The target was a helix-turn-helix protein from Alphaproteobacteria, possibly a single domain of it.

Target sequence: MTPEQCRAGRALVDWSRERLADASKVSHRTIVDFERGARAPRAGTLEALRHALEDLGVVFLASGEVKDGGPGVRLKKEG

Starting nanobody, numbered sequentially along the chain: QVQLAETGGGLVQPGGARTLSCAASESVSSMLILGWYRQAPGKPRELVAEILRRGVKLYGDSLKGRFTISRDNAANTVNLQMNNLAPEDTALYYCNAFRFVRYRKAHYWGQGTQVTVSS

In silico complex, binder last:
């Protein structure tokens, strides 16, 4: 999960960083630092954030991955 | 359309306890978030408690651990246990539910049940 994906996931469910912090048990400061690209969190921290958003129905996609779901956006394939 | 109906409000003495119940017209297990909000006269509506589909519970900061939310899938209800009630807890309490319907956000609200804590 990238910082941009985390921001997009929160937007899909109208969650602030504070709401995500409460649900994931990850500190608000850690989320702020992660989303602005200032620090890469540990893998377990990333999983906690991802799971909290997945519990609300957010689907995260890897590059080129296709899954059924609702409307979304992604960067076009590089040349 | 999902309908939510709150029960359990009324008058209570300070220090008392009360359980609010919210019955849903559709399965509560289909909701991503179930919750309770409250609104006192002249104040904005505030979060009291939420329970996520996988059981994570969230509470408003002002409640000091006195309130407990639970979901009963068999009875198709979401409940709020309130303990050690004080006059500042006097408010109209609303049941709330959230899910996606055809990929759009759907929020459902009950009409509210009044809890009044006498001084």
């Amino acid at each position: 999960m990238t910082p941009e994906q985390c921001r997009a996931g929160r937007a899909l469910v109208d969650w602030s960083r504070e709401r995500l912090a409460d649900a994931s048990k990850v500190s608000h400061r850690t989320i702020v630092d992660f989303e602005r690209g200032a620090r890469a969190p540990r893998a377990g921290t990333l999983e906690a954030l991802r799971h909290a958003l997945e519990d609300l129905g957010v689907v995260f996609l890897a590059s080129g991955e296709v899954k059924d779901g609702g409307p979304g956006v992604r960067l076009k394939k590089e040349g | 359309q999902v309908q939510l109906a709150e029960t359990g409000g009324g008058l209570v003495q300070p220090g008392g306890a009360r359980t609010l119940s919210c019955a849903a017209s559709e399965s509560v297990s289909s909701m991503l978030i179930l919750g309770w909000y409250r609104q006192a006269p002249g104040k904005p509506r505030e979060l009291v408690a939420e329970i996520l589909r996988r059981g994570v519970k969230l509470y408003g900061d002002s409640l000091k651990g006195r309130f407990t939310i639970s979901r009963d899938n068999a009875a198709n209800t979401v409940n709020l246990q309130m303990n050690n009630l004080a006059p500042e807890d006097t408010a109209l309490y609303y049941c709330n539910a959230f899910r996606f319907v055809r990929y759009r956000k759907a929020h459902y609200w009950g009409q509210g049940t009044q809890v009044t804590v006498s001084s």

All structures and changes in binding came from a predictive model, and none were measured at the bench.

## Design 1: across the three loops

I33Y+V56E+K105W was predicted to bind far worse than the starting nanobody, our first template. Binder I33, in CDR1, had rested against target L56, while V56, in CDR2, only grazed target A23. In CDR3, K105 had formed a salt bridge with target D14, which tryptophan cannot do. The model could not place the variant reliably, so the share of each swap stayed unknown.

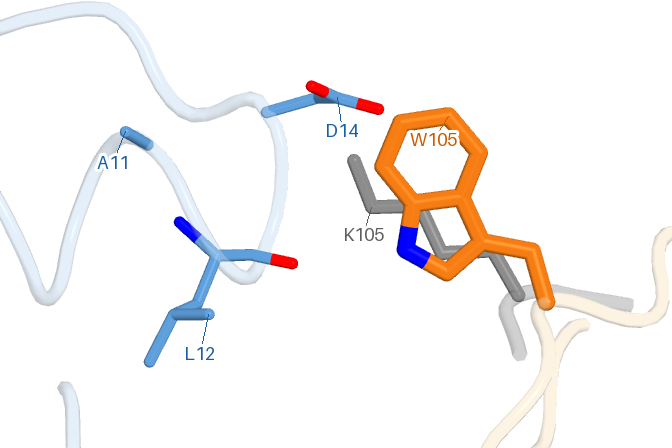
K105W, laid onto the template's pose near target A11, L12 and D14, with the old side chain gray, the new one orange and target residues blue. Only one of the repeated predictions is pictured each time, with dashes for its possible hydrogen bonds; the description keeps to bonds found in a majority of the models.

## Design 2: CDR1 and two charges

L32T+I33L+E50T+R54H ranked far lower. Binder L32 and I33 had both leaned on target L56, and CDR2 had supplied two salt bridges, from E50 to target R19 and from R54 to target D55. No dependable complex emerged, perhaps because both charges went just as the hydrophobic contact was reshaped.

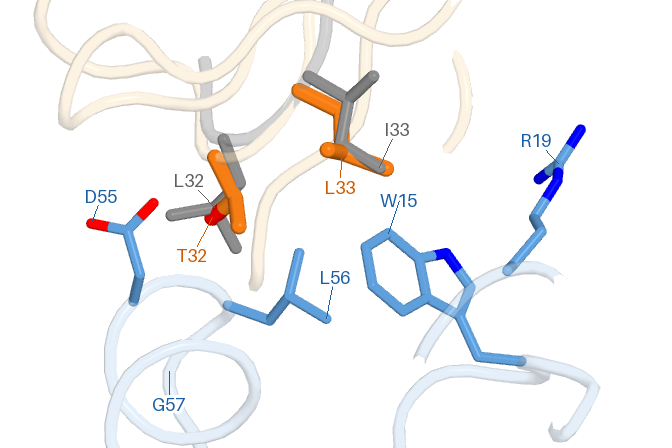
I33L and L32T, with target W15, R19, D55 and L56.

## Design 3: positions 33, 50 and 58

By the model, I33G+E50D+L58I was much less likely to bind. Glycine removed the side chain that met target L56, aspartate shortened the acid facing target R19, and isoleucine altered the branching beside target D22. With the docking uncertain, no single swap could be blamed.

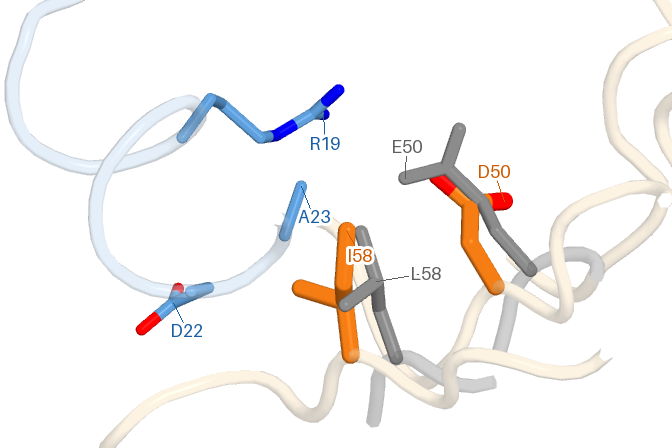
L58I and E50D beside target R19, D22 and A23.

## Design 4: glycine in CDR2

L52G alone was expected to reduce affinity sharply. The leucine had lain against target W15 and L56, and without it the model found no convincing arrangement. This suggested that the greasy patch needed covering, although glycine may also have loosened the loop.

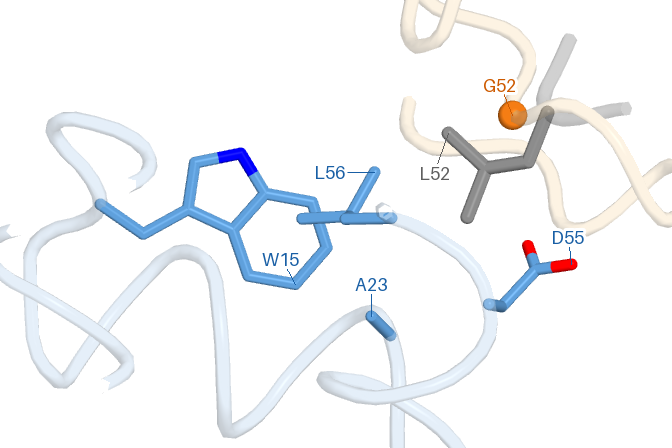
L52G near target W15, A23, D55 and L56.

## Design 5: shifting the charge

R54G+V56E+R102N was predicted to bind worse. Binder R54 had paired with target D55, whereas V56 hardly reached the target and R102, in CDR3, had no lasting contact. The new pose was unreliable, but removing two positive charges and adding a negative one plausibly suited this partly acidic site poorly.

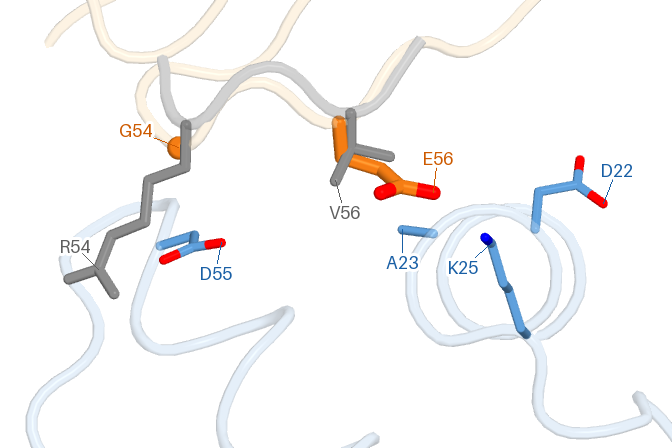
R54G and V56E, with target D22, A23, K25 and D55.

## Design 6: three swaps in CDR2

L52I+R54K+V56T ranked about level with the template, which stayed in place. Binder I52 still touched target L56, though no longer W15, and K54 preserved the salt bridge to target D55. T56 lost a marginal contact with target A23. Keeping a hydrophobe at 52 and a positive charge at 54 apparently sufficed here.

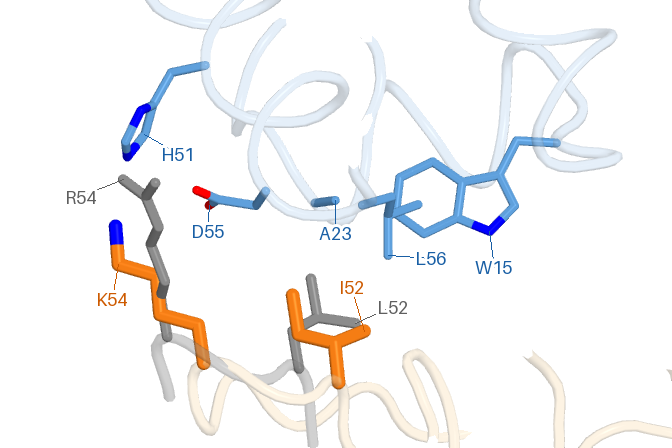
L52I and R54K, with target W15, A23, D55 and L56.

## Design 7: moving a tyrosine

L32Y+R53L+Y103L was predicted to bind much worse. Binder Y103, in CDR3, had lain along the target's G69, G70 and P71 loop, the kind of exposed backbone that suits a flat ring. That ring went, a bulkier residue faced target L56, and R53, which only brushed target D55, lost its charge. The complex became too uncertain to separate these effects.

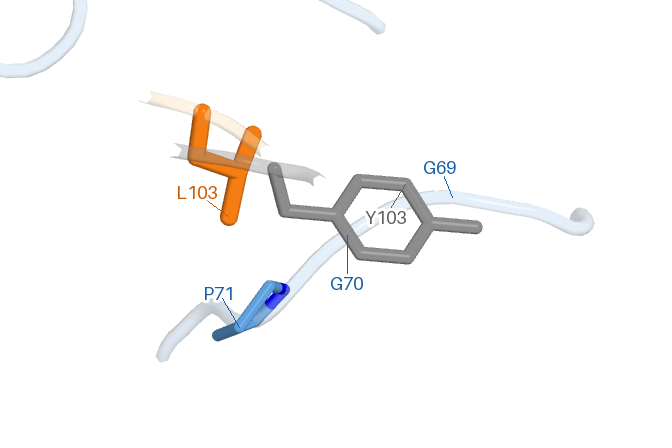
Y103L beside target G69, G70 and P71.

## Design 8: rearranging charges

The model ranked E50K+R53L+R54Q+Y103R far lower. Lysine put a positive charge where binder E50 had paired with target R19, glutamine gave up the salt bridge to target D55, and position 103 again lost its ring. Any of these could have mattered, and no trustworthy pose remained.

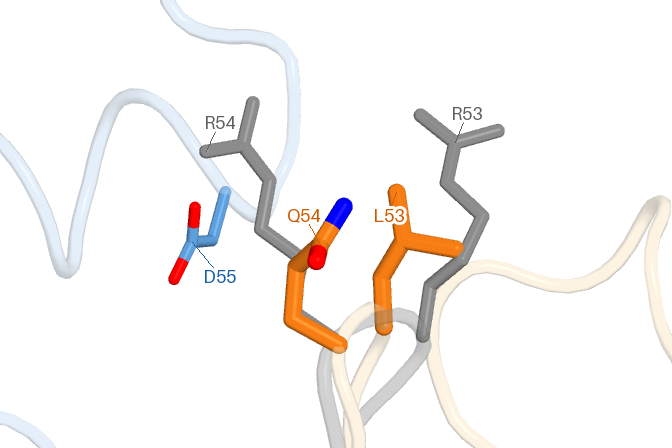
R54Q and R53L, laid onto the template's pose near target D55.

## Design 9: two phenylalanines

L32F+I33L+Y103F was less likely to bind, by the model. Position 103 kept its ring and lost only a hydroxyl, while both CDR1 residues facing target L56 stayed hydrophobic. The docking nevertheless became doubtful, hinting that shape or that hydroxyl mattered beyond greasiness.

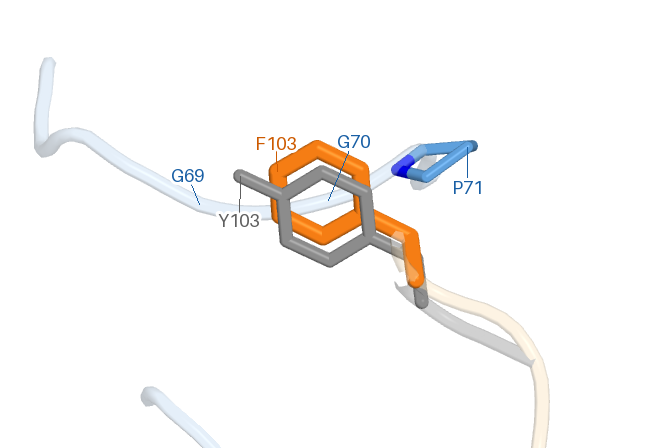
Y103F next to target G69, G70 and P71.

## Design 10: rings at 32 and 52

L32F+L52F+R54K+L58T was expected to reduce affinity greatly. Two rings replaced leucines that had shared target L56, and threonine shortened the side chain against target D22. Since R54K had been tolerated in design 6, crowding or lost packing seemed likelier causes, though the model offered no firm pose to check.

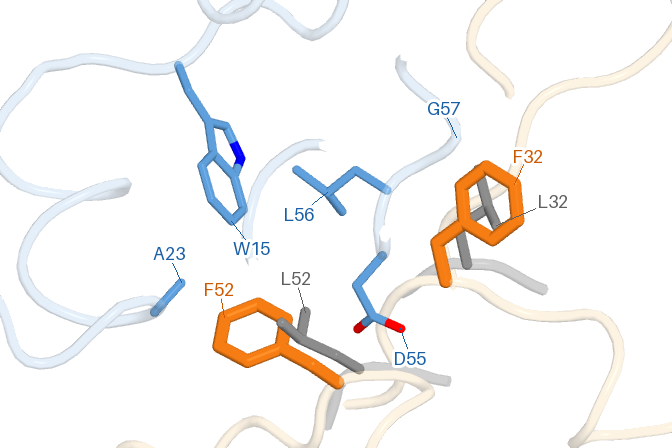
L52F and L32F, with target W15, A23, D55 and L56.

## Design 11: mostly CDR3

I33V+R102G+Y103G+K105R ranked much lower. Arginine kept a positive charge for target D14, but valine offered less to target L56, and glycine removed the ring from the target's G69 to P71 loop. Adjacent glycines may also have made CDR3 floppy. The binder's placement was left unresolved.

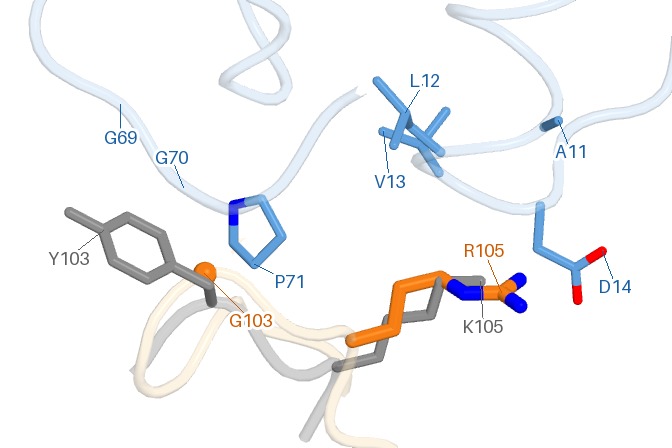
K105R and Y103G, with target A11 to D14 and G69 to P71.

## Design 12: branched side chains and a histidine

I33V+L52I+R54H was predicted to bind worse, with no settled pose. L52I had been tolerated in design 6, but there I33 was intact and position 54 stayed charged. Here, thinner packing on target L56 or a mostly neutral histidine opposite target D55 may have made the difference.

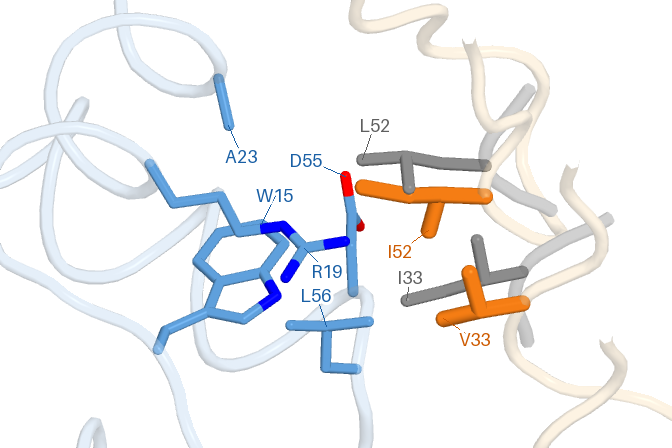
L52I and I33V, with target W15, R19, D55 and L56.

## Design 13: CDR2 and position 107

E50D+R53H+L58F+H107R was predicted to bind better, and became the template. In CDR3, H107 had made no regular contact, but R107 formed a salt bridge with target D14. Binder F58 touched target R19 as well as D22, D50 kept the bridge to R19, and H53 gave up a faint contact with target D55. The added charge pair and broader packing were both plausible contributors. E50D had also appeared in design 3, so it was acceptable in at least some company.

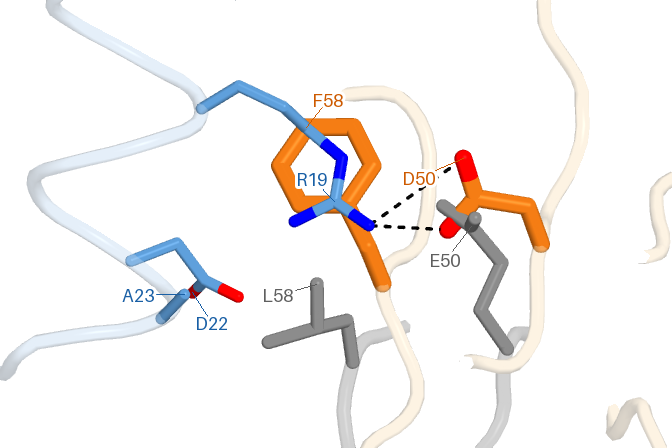
L58F and E50D beside target R19, D22 and A23.

## Design 14: two glutamines and a leucine

V56Q+F58L+K105Q was expected to enhance affinity, and all three swaps were carried forward. Binder V56 had by then been out of contact, whereas Q56 hydrogen-bonded to the backbone of target A23. K105 had bonded to the backbone of target A11 and paired with D14; Q105 gave up that salt bridge but bonded to the backbones of both A11 and L12. Near helix ends, such backbone groups often lack partners, which an amide can supply.

The restored L58 touched target R19, D22 and A23. Elsewhere, binder I33 reached target W15, framework L47 met target R19, and H53 bonded to the backbone of target D55. The whole interface seemed to have resettled, so no one swap earned the credit.

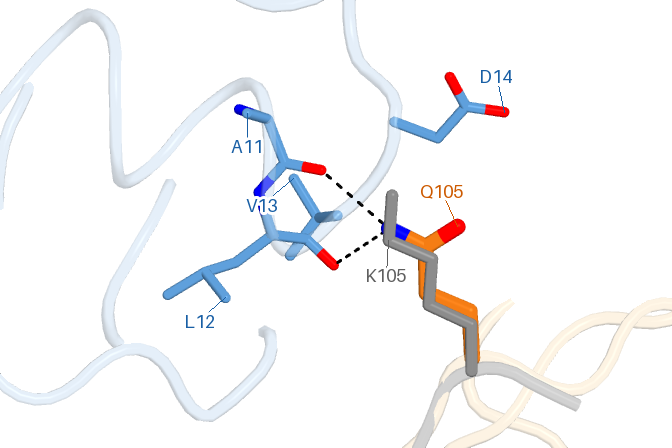
K105Q beside target A11, L12, V13 and D14.

## Design 15: arginine at 103

Y103R on its own made binding far less likely, by the model. The tyrosine had covered target G69, G70 and P71, and with arginine the complex lost its definition. A flexible, charged chain was presumably a poor substitute for that ring, consistent with every earlier design that changed this position.

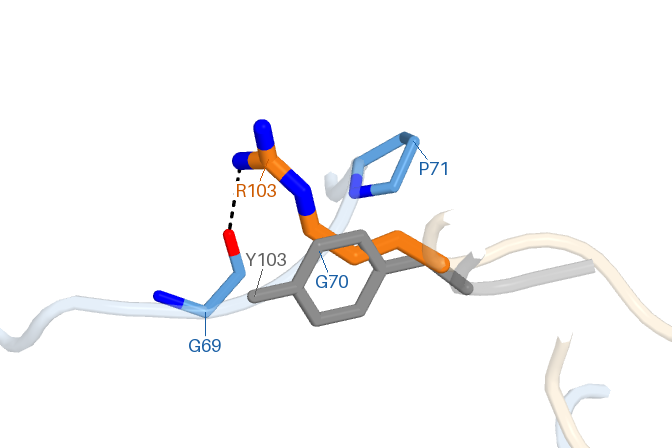
Y103R near target G69, G70 and P71.

## Design 16: tryptophan at 59

Y59W ranked higher and became the template. At the end of CDR2, Y59 had only skimmed target R19 and D22, whereas W59 made a hydrogen bond to D22 through its own backbone. Framework D61 also no longer sat close to the like-charged target D22. The larger ring therefore probably helped indirectly, by adjusting how this stretch lay.

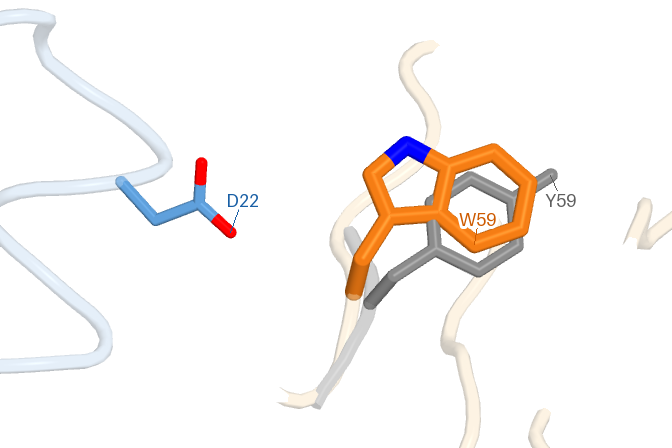
Y59W beside target D22.

## Design 17: four reversions

D50E+H53R+W59Y+Q105K was predicted to bind far worse. Binder D50 had by now only grazed target R19, and E50 restored that salt bridge, while K105 regained its bridge to target D14. However, hydrogen bonds were lost from position 53 to the backbone of target D55, from the backbone of 59 to target D22, and from 105 to the backbone of target L12. Two recovered salt bridges apparently could not compensate.

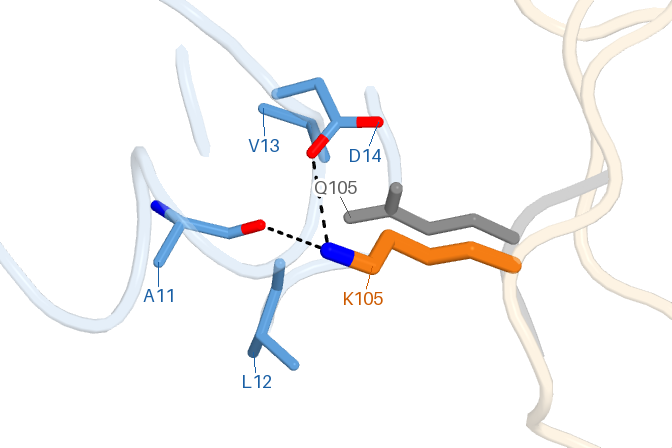
Q105K beside target A11, L12, V13 and D14.

## Design 18: threonine at 29

S29T left predicted binding essentially unchanged and was not kept. Neither side chain at this CDR1 position made steady contact with the target, so the extra methyl group probably had nothing to act on.

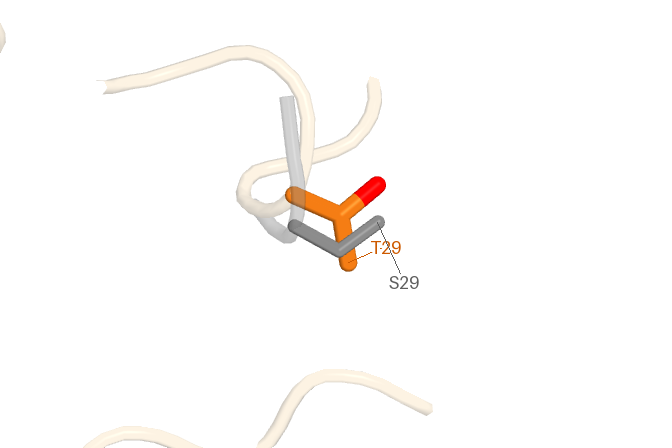
S29T, with no target residue close enough to draw.

## Design 19: arginine at 33

I33R was expected to reduce affinity severely. The isoleucine had nestled against target W15 and L56, and the variant could not be docked with any certainty. Putting a long, charged side chain on that hydrophobic patch was the likely cost.

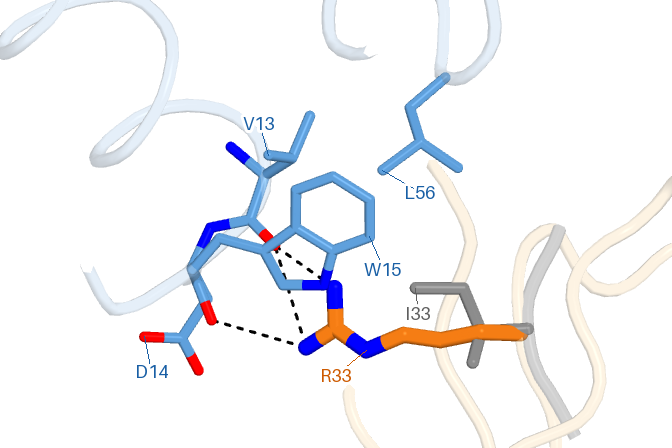
I33R among target V13, D14, W15 and L56.

## What the predictions favored

The best overall was design 16, carrying E50D+R53H+V56Q+Y59W+K105Q+H107R relative to the start. It was predicted to bind far better than the starting nanobody, although confidence in its interface was only moderate.

Final sequence: QVQLAETGGGLVQPGGARTLSCAASESVSSMLILGWYRQAPGKPRELVADILHRGQKLWGDSLKGRFTISRDNAANTVNLQMNNLAPEDTALYYCNAFRFVRYRQARYWGQGTQVTVSS

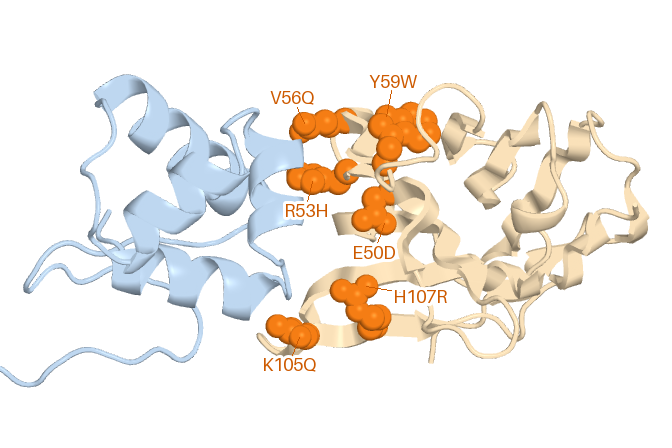
The final complex, with the target pale blue, the binder pale orange and the side chains that differ from the start as orange spheres.

The predictions favored compact aliphatic side chains at binder positions 32, 33 and 52, covering target W15 and L56, and tyrosine at 103 against the target's G69 to P71 loop. Binder L47 and L58 added packing around target R19, and F98 and F100 covered target V13, although of these only position 58 was varied.

Around that core, the model favored positive charges at binder 54 and 107, facing target D55 and D14. It also favored hydrogen bonds involving backbone: H53, Q56 and Q105 to the target's main chain, and the main chain of W59 to target D22. Apart from Y59W, those gains came in groups of swaps.

The clearest things to avoid were glycine at binder 52 and arginine at 33 or 103. Less certainly, the predictions disfavored rings at 32 and 52, removing the charge at 54, and trading the backbone hydrogen bonds for extra salt bridges.